Student: The site poses a mixed problem: greasy residues such as Leu62, Ile63 and Leu125 sit among acids such as Glu39, Glu40, Glu64 and Glu87, with Arg37 and Arg97 nearby. A binder has to cover the grease without leaving charges badly matched. The target is bacterial peptide deformylase, which trims the formyl group from new proteins.
Target sequence: MRVIKYGNPILRMKAKRVEKVDHRIRQLVNEMIEIMRDEEGIGLAAPQVAESISLLVVDHSLIEEDGEPSAYLNPEILAAEGESVFEEGCLSIPDVREDVKRPEVISVRYEDIDGNIHEKKVDGLLARVLQHEIDHLNGILFVDRISPVKKKMIQKKLKQIAAEEREAMAQVA
The starting minibinder meets it with one helix, a loop before it and a tail after it.
Starting binder sequence: MAERFSKANGRLIMGLDLLQEPDGTLVATDLATGAELERREADSPSPEEKAAFRRRAFRAYLKRHEALGLPLKVVIQ

Here is the predicted structure of the unmutated complex.
Amino acid sequence: MRVIKYGNPILRMKAKRVEKVDHRIRQLVNEMIEIMRDEEGIGLAAPQVAESISLLVVDHSLIEEDGEPSAYLNPEILAAEGESVFEEGCLSIPDVREDVKRPEVISVRYEDIDGNIHEKKVDGLLARVLQHEIDHLNGILFVDRISPVKKKMIQKKLKQIAAEEREAMAQVA
Amino acid sequence: MAERFSKANGRLIMGLDLLQEPDGTLVATDLATGAELERREADSPSPEEKAAFRRRAFRAYLKRHEALGLPLKVVIQ
Repeated sequence: MRVIKYGNPILRMKAKRVEKVDHRIRQLVNEMIEIMRDEEGIGLAAPQVAESISLLVVDHSLIEEDGEPSAYLNPEILAAEGESVFEEGCLSIPDVREDVKRPEVISVRYEDIDGNIHEKKVDGLLARVLQHEIDHLNGILFVDRISPVKKKMIQKKLKQIAAEEREAMAQVA
Repeated sequence: MAERFSKANGRLIMGLDLLQEPDGTLVATDLATGAELERREADSPSPEEKAAFRRRAFRAYLKRHEALGLPLKVVIQ
């Protein structure tokens, strides 16, 4: 299982709702957590591993001492307020990092791996990670949220990544 | 002599310097303040031990910056 890169059309699809948590979904969650940790990331969305479904994972052990990597299924932002700026990168857009402005606080509804429904108000780092990963589920990349000037400055790099992804797609036979 | 043991370049998601000394000791330094946040003295740390150390160091970074009112230097990925 590889991380899908910028230019792959799957990253622009709207992810489909997860209707049941079966063995396939549980296996995918475990594989996604392993990839996220191997790549030293704090979050990963299913489209980034070629699965256009509404599923993301976050490594809560980076935030809380007793935290565990966790899955968020069918997440939905119900409300957003405030403003913050974080530097963002993406495992799907290697070697590109830019400041991104997003709401500081969100209210999010999601399902866990056991089928329980949660509704939480979160802020800070967790809110930022969830917004970044939920964008993936809507076919939105962080480079869509930077200034036009900064977008132009990285266009050559983006074209290079897309060309490499096209080549990688051709070799999957 | 000390070597970084994190995928820092191109994927730096935190304001930490994570080094392994020749004797195997792991040290985490806060890049904004120069303070040592975490230390693990022992030789031959496994990949799993290094990963666990990195997570502890990141949590220590978050706690320190919250307590001091300092901005976070993290990259969301």
How do we judge a mutation here?

Tutor: Both the structures and the effects are computed: each effect rests on how a structure prediction model scores the interface, and nothing has been measured. Each candidate is built on the best design so far, and its mutations are kept only if it scores above that design.

Student: The first candidate combines Leu12 to Phe, Phe58 to Leu and Val74 to Asp. What did the old residues do?

Tutor: The binder's Phe58, on the helix, packs against the target's Leu62 and Leu125. Val74, in the tail, only grazes Phe86, Glu87 and Leu125, and Leu12, in the first loop, has no steady contact. The candidate scores far below the start, so none of the three is kept. The model finds no reliable placement for it, so new contacts can't be read. Leu is smaller than Phe and may fill the greasy patch less well, but the three changes can't be separated.

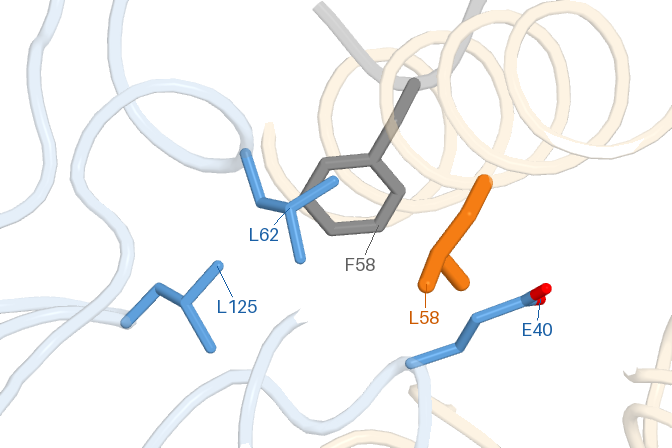
Phe58 to Leu on the binder, with the target's Glu40, Leu62 and Leu125; the old side chain is gray, the new one orange and the target's residues blue. The close-ups each come from a single predicted structure, whose polar contacts are dashed; only those that persist from model to model count as bonds in the text.

Student: Next come Phe5 to Ser and Arg59 to Phe. Phe5 has no steady contact, but Arg59 looks busy.

Tutor: It is. From the helix, its side chain hydrogen-bonds to the backbone of the target's Ser61 and lies against Leu62, Ile63, Glu64 and Glu65. With both mutations, predicted affinity falls sharply, and the start remains the best design so far. Again the placement is too uncertain to show new contacts. A likely reason is that Phe has neither a positive charge to offer the two acids nor a side-chain hydrogen bond for Ser61.

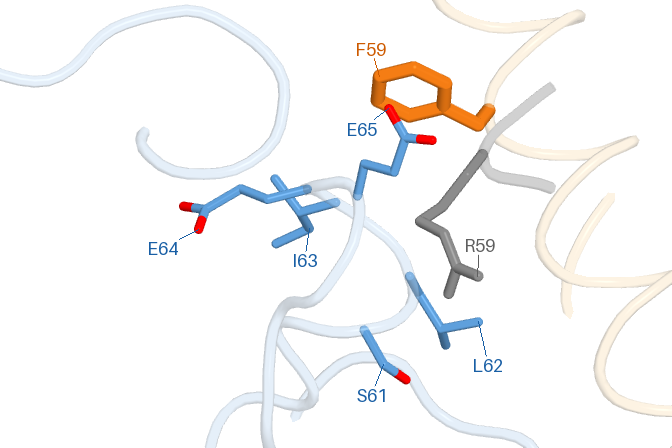
Arg59 to Phe on the binder, with the target's Ser61, Leu62, Ile63, Glu64 and Glu65.

Student: What about Arg59 to Leu, Leu62 to Arg and Ile76 to Arg together?

Tutor: On the helix, the binder's Leu62 packs on the target's Leu125. In the tail, Ile76 packs on Phe86, Glu88, Arg128, Val129 and His132, and its backbone pairs with Glu87 and Gly89. This candidate scores below the start, though the drop is less severe than the previous two. Leu59 keeps much of the packing but loses the hydrogen bond. Arg62 bonds to the backbone of the target's Ile63 while still touching Leu125. Arg76 now pairs with Ile42 and packs on Leu91, and neighboring Gln77 takes over the pairing with Gly89. Probably a charged side chain is a poor substitute for Ile's nonpolar contacts, though the other two mutations may share the cost.

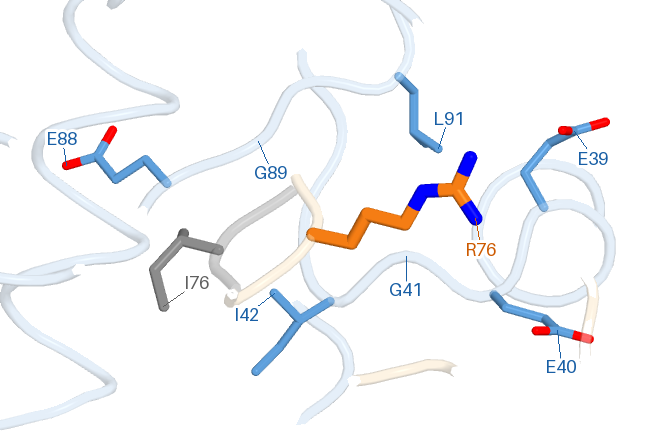
Ile76 to Arg on the binder, with the target's Glu39, Glu40, Gly41, Ile42, Glu88, Gly89 and Leu91.

Student: The same tail position changes again in the next candidate: Ile76 to Asn, with Gly10 to Met and Arg55 to Glu.

Tutor: Gly10 has no steady contact. Arg55, on the helix, packs on the target's Arg37 and Leu62, with its own positive charge uncomfortably close to Arg37's. The modelled interface deteriorates badly, and the mutations are dropped. There is no dependable pose to inspect. Asn is polar, so it may suit Ile76's nonpolar surroundings poorly, but the other mutations could matter just as much.

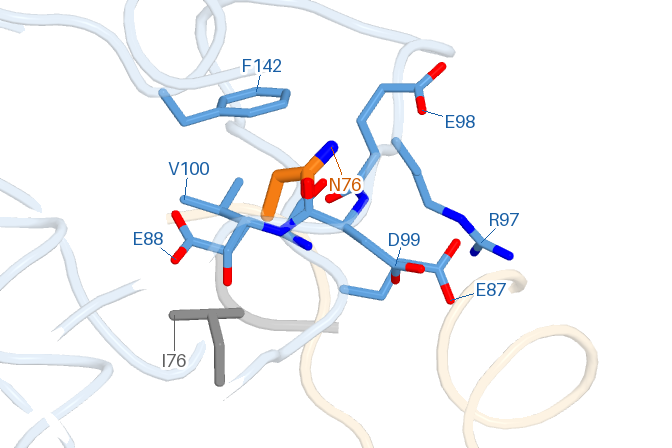
Ile76 to Asn on the binder, laid onto the earlier design's pose, with the target's Glu87, Glu88, Arg97, Glu98, Asp99, Val100 and Phe142.

Student: If Arg55 sits near another arginine, then Arg55 to Trp removes that clash of charges. It's paired with Ile13 to Arg, in the first loop, where Ile13 touches nothing steadily.

Tutor: That reasoning is fair, yet the pair is expected to reduce affinity greatly, and the start stays the best. The model can't place this binder with confidence either, and the earlier contacts don't explain why.

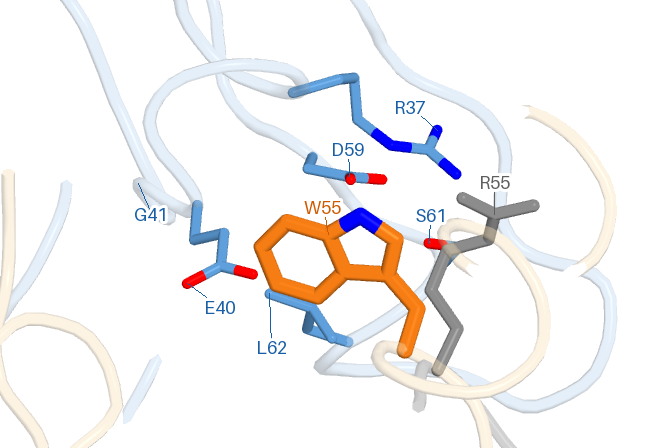
Arg55 to Trp on the binder, with the target's Arg37, Glu40, Gly41, Asp59, Ser61 and Leu62.

Student: Arg59 to Lys keeps the positive charge. The candidate also has Leu62 to Ala, which keeps a nonpolar side chain but a small one.

Tutor: Even so, predicted affinity is much lower, and neither mutation is carried forward. Here the contacts are visible. Lys59 still hydrogen-bonds to the backbone of Ser61, and of Glu65 too, but it no longer packs on the target's Leu62, Ile63 or the acids. Ala62 has lost Leu125 altogether, probably because it is too small to reach. The shares of the two can't be told apart.

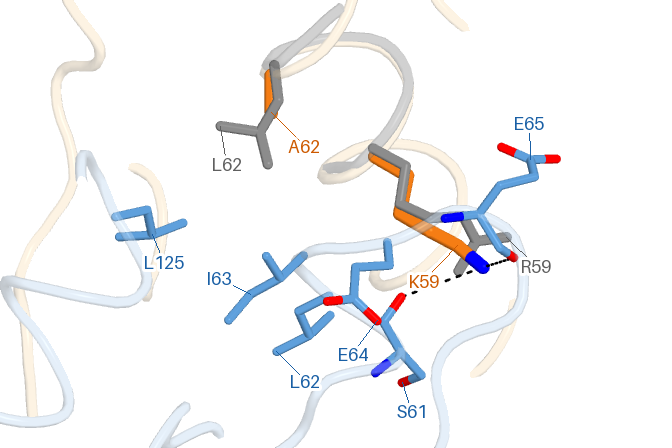
Arg59 to Lys and Leu62 to Ala on the binder, with the target's Ser61, Leu62, Ile63, Glu64, Glu65 and Leu125.

Student: Then Arg55 to Lys, Arg59 to Met and Val74 to Arg. The first keeps its charge, the second loses it, and the third gains one beside the target's Glu87.

Tutor: Taken together, they score far below the best design so far, which is still the start. No trustworthy pose emerges. Met59 can't offer a positive charge to Glu64 and Glu65, which may be part of the trouble. The new charge at position 74 evidently doesn't make up for the rest.

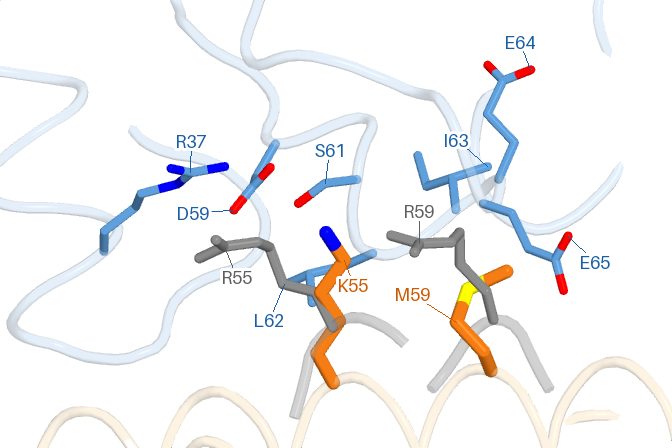
Arg59 to Met and Arg55 to Lys on the binder, with the target's Arg37, Asp59, Ser61, Leu62, Ile63, Glu64 and Glu65.

Student: Now two neighbors in the first loop, neither with a steady contact: Leu12 to Ile and Ile13 to Phe.

Tutor: The modelled interface improves, and both mutations are kept, so this is the new best design so far. Phe13 packs on the target's Glu40 and Leu62, while Ile12 pairs backbone to backbone with Glu40 and touches Ile42. Nearby, Lys7 now packs on Glu39, and Arg11's side chain bonds to Glu39's backbone, though Ser6 loses its hydrogen bond to Glu40. The larger aromatic ring probably lets position 13 cover grease that Ile left open, but Ile12 may contribute too.

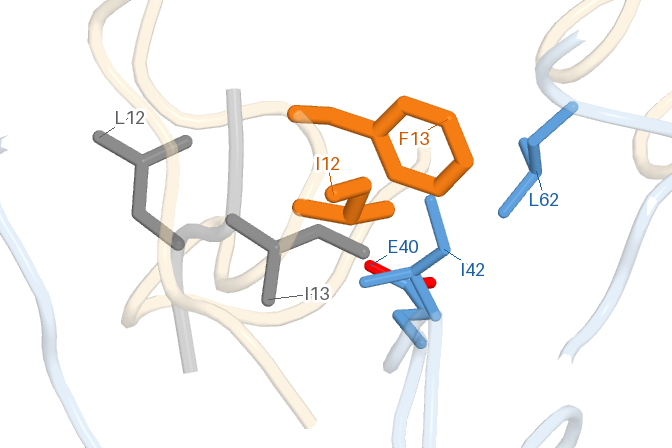
Leu12 to Ile and Ile13 to Phe on the binder, with the old binder laid onto the new pose and the target's Glu40, Ile42 and Leu62.

Student: Building on that, the next candidate has Lys7 to Asn, Phe13 to Lys and Val74 to Asn.

Tutor: Lys7 packs on the target's Glu39 and Glu40 and bonds to Glu40 through its backbone. Val74 just brushes Glu87. The candidate scores below the best design so far, which stands. Asn7 keeps the backbone bond but not the contact with Glu39, and Lys13 merely skims Arg97. Asn74 does gain hydrogen bonds to Glu87 and Arg97. Meanwhile Arg11 loses its hold on Glu39, and Ile12 its pairing. A plausible reason is that Lys13 gives up the nonpolar contact with the target's Leu62.

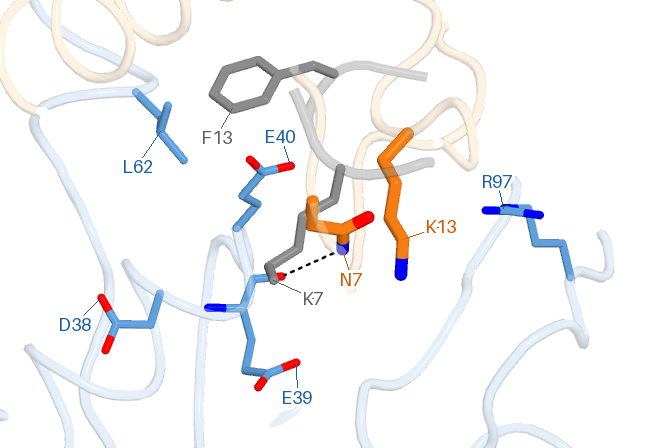
Lys7 to Asn and Phe13 to Lys on the binder, with the target's Asp38, Glu39, Glu40, Leu62 and Arg97.

Student: Lys7 to Asn returns, now with Arg11 to Lys and Leu62 to Arg. What does Arg11 do at this stage?

Tutor: From the first loop, it forms a salt bridge with the target's Glu39, bonds to that residue's backbone and packs on Glu40 and Leu91. With the three mutations, predicted affinity falls steeply, and none is kept. Lys11 switches to a salt bridge with Asp95, Arg62 bonds to the backbone of the target's Ile63, and Lys73 finds Glu87. But Phe13 loses the target's Leu62, and Ile12 loses its pairing. Perhaps the new polar contacts don't repay the lost nonpolar ones.

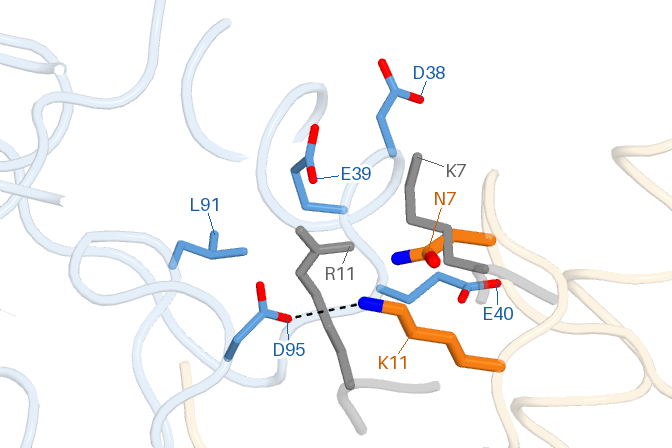
Lys7 to Asn and Arg11 to Lys on the binder, with the target's Asp38, Glu39, Glu40, Leu91 and Asp95.

Student: Three arginines go next: Arg11 to Asn, Arg55 to Glu and Arg59 to Tyr. Glu55 could at least attract the target's Arg37.

Tutor: It does, forming a salt bridge, though it also sits near the like charge of Asp59. Still, the candidate scores far below the best design so far, which is unchanged. Asn11 hardly meets Glu40, and Tyr59 touches only Glu64 and Glu65. The likeliest cost is the loss of positive charge facing the target's acids at positions 11 and 59, but the mutations came as a set.

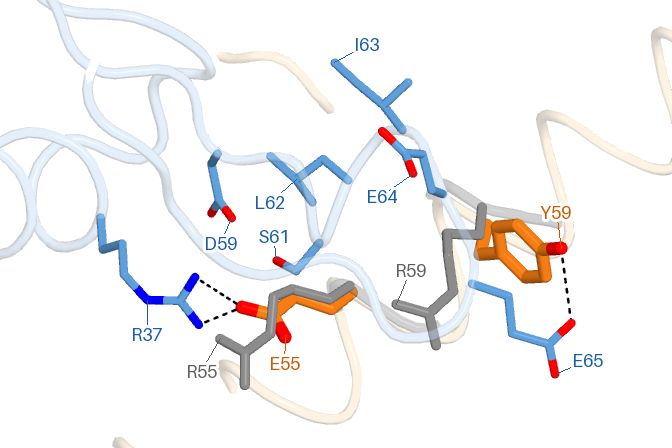
Arg59 to Tyr and Arg55 to Glu on the binder, with the target's Arg37, Asp59, Ser61, Leu62, Ile63, Glu64 and Glu65.

Student: How about Asn9 to Lys, Arg59 to Leu and Gln77 to Met? Asn9 barely meets the target's Asp95, and Gln77, at the very end of the tail, packs on Leu91.

Tutor: This candidate is expected to reduce affinity, and the best design so far holds. Met77 actually gains a good deal: it packs on Glu88, Arg128, Val129 and His132 and pairs with Gly89 and Leu91. Lys9 is no closer to Asp95 than Asn9 was. Leu59 lacks the hydrogen bond and charge of Arg, which may outweigh the gains. In the first loop, Phe13 also loses the target's Leu62.

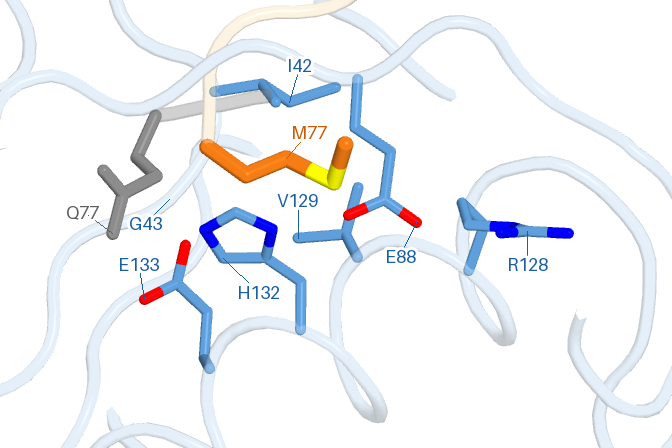
Gln77 to Met on the binder, with the target's Ile42, Gly43, Glu88, Arg128, Val129, His132 and Glu133.

Student: Then Lys7 to Glu and Asn9 to Arg, which reverse the charge at one loop position and add one at another.

Tutor: Predicted affinity is lower, so neither is carried forward. Glu7 only skims the target's Glu40, Arg9 has no steady contact, and Ile12's pairing disappears. A negative Glu7 facing Glu39 and Glu40 probably meets repulsion where Lys7 met attraction.

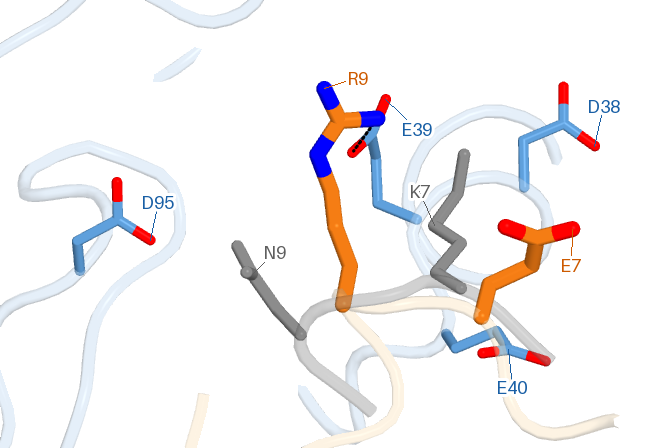
Lys7 to Glu and Asn9 to Arg on the binder, with the target's Asp38, Glu39, Glu40 and Asp95.

Student: The next set is Ala8 to Phe, Met14 to Ala and Val75 to Pro. Ala8 touches nothing steadily, Met14 barely reaches the target's Arg97, and Val75 packs on Gly89 and Arg97.

Tutor: It scores above the best design so far and replaces it, with all three mutations kept. Phe8 packs on the target's Glu40 and Arg97 and bonds to Glu40 through its backbone. Pro75 pairs with Ile42's backbone and packs on it, while Ala14 touches nothing. Lys7 gains a salt bridge with Glu39, and Ser6 regains its bond to Glu40, although Arg11 and Ile12 lose theirs. Phe8's larger surface probably helps, but its share can't be separated from Pro75's.

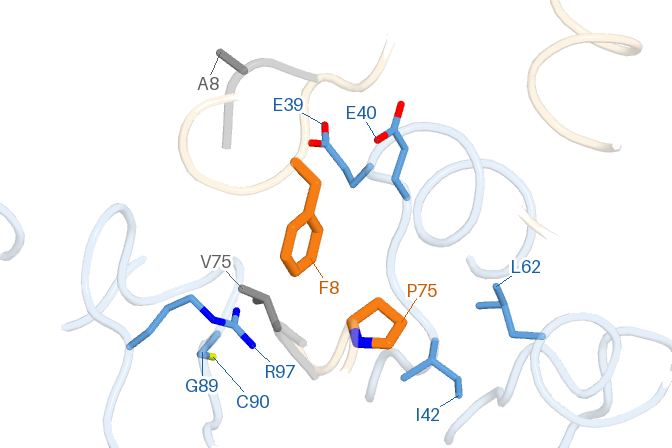
Val75 to Pro and Ala8 to Phe on the binder, with the target's Glu39, Glu40, Ile42, Leu62, Gly89, Cys90 and Arg97.

Student: And Phe5 to Tyr with Phe13 to Ala? Phe5 only grazes the target's Glu40, while Phe13 packs on Glu40 and Leu62.

Tutor: Predicted affinity drops a long way, and both are rejected. Neither Tyr5 nor Ala13 touches the target steadily, Phe8 and Asn9 lose Arg97, and Arg55 loses a hydrogen bond to Ser61. Ala is probably too small to replace Phe13's packing.

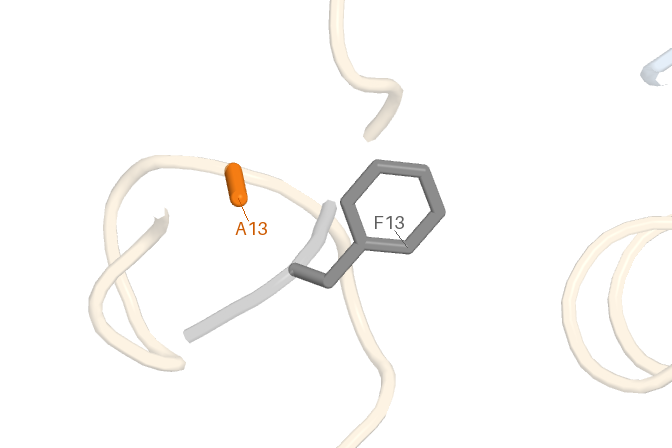
Phe13 to Ala on the binder, with the old binder laid onto the new pose; no target residue is close enough to be drawn.

Student: So which design comes out on top?

Tutor: The one with Leu12 to Ile, Ile13 to Phe, Ala8 to Phe, Met14 to Ala and Val75 to Pro. It scores far above the start, with a confidently predicted interface.
Final binder sequence: MAERFSKFNGRIFAGLDLLQEPDGTLVATDLATGAELERREADSPSPEEKAAFRRRAFRAYLKRHEALGLPLKVPIQ

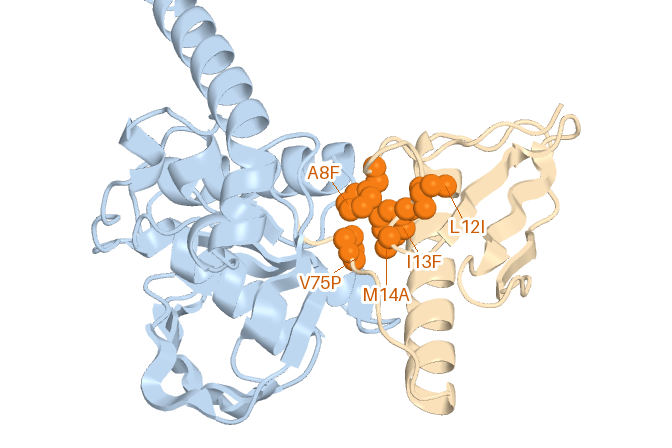
The whole final complex, with the target in pale blue, the binder in pale orange and the side chains that differ from the start as orange spheres.

Student: What does this target want from a binder, then?

Tutor: The predictions favor nonpolar side chains over the grease and positive ones beside the acids. On the helix, they favor keeping Arg59: Phe, Leu, Lys, Met and Tyr all appear in candidates that score lower, and even Lys, with its charge intact, loses packing. Phe58 and Leu62 cover the target's Leu62 and Leu125, and neither Ala nor Arg at the binder's position 62 comes with a gain.

In the first loop, a large aromatic at position 13 looks valuable, since both Lys and Ala there coincide with losses. Phe8 belongs to a winning set. Lys7 suits Glu39 and Glu40 better than Asn or Glu seems to. In the tail, Ile76 wants to stay nonpolar, and Pro75 is compatible with a strong interface.

What to avoid is acid facing Glu39 and Glu40, polar or charged groups at position 76, and small residues where packing is needed. Some doubt remains, because every candidate changes more than one residue. Arg55 is the clearest puzzle: it sits near the target's Arg37, yet no candidate that replaces it scores higher, and the contacts don't say why.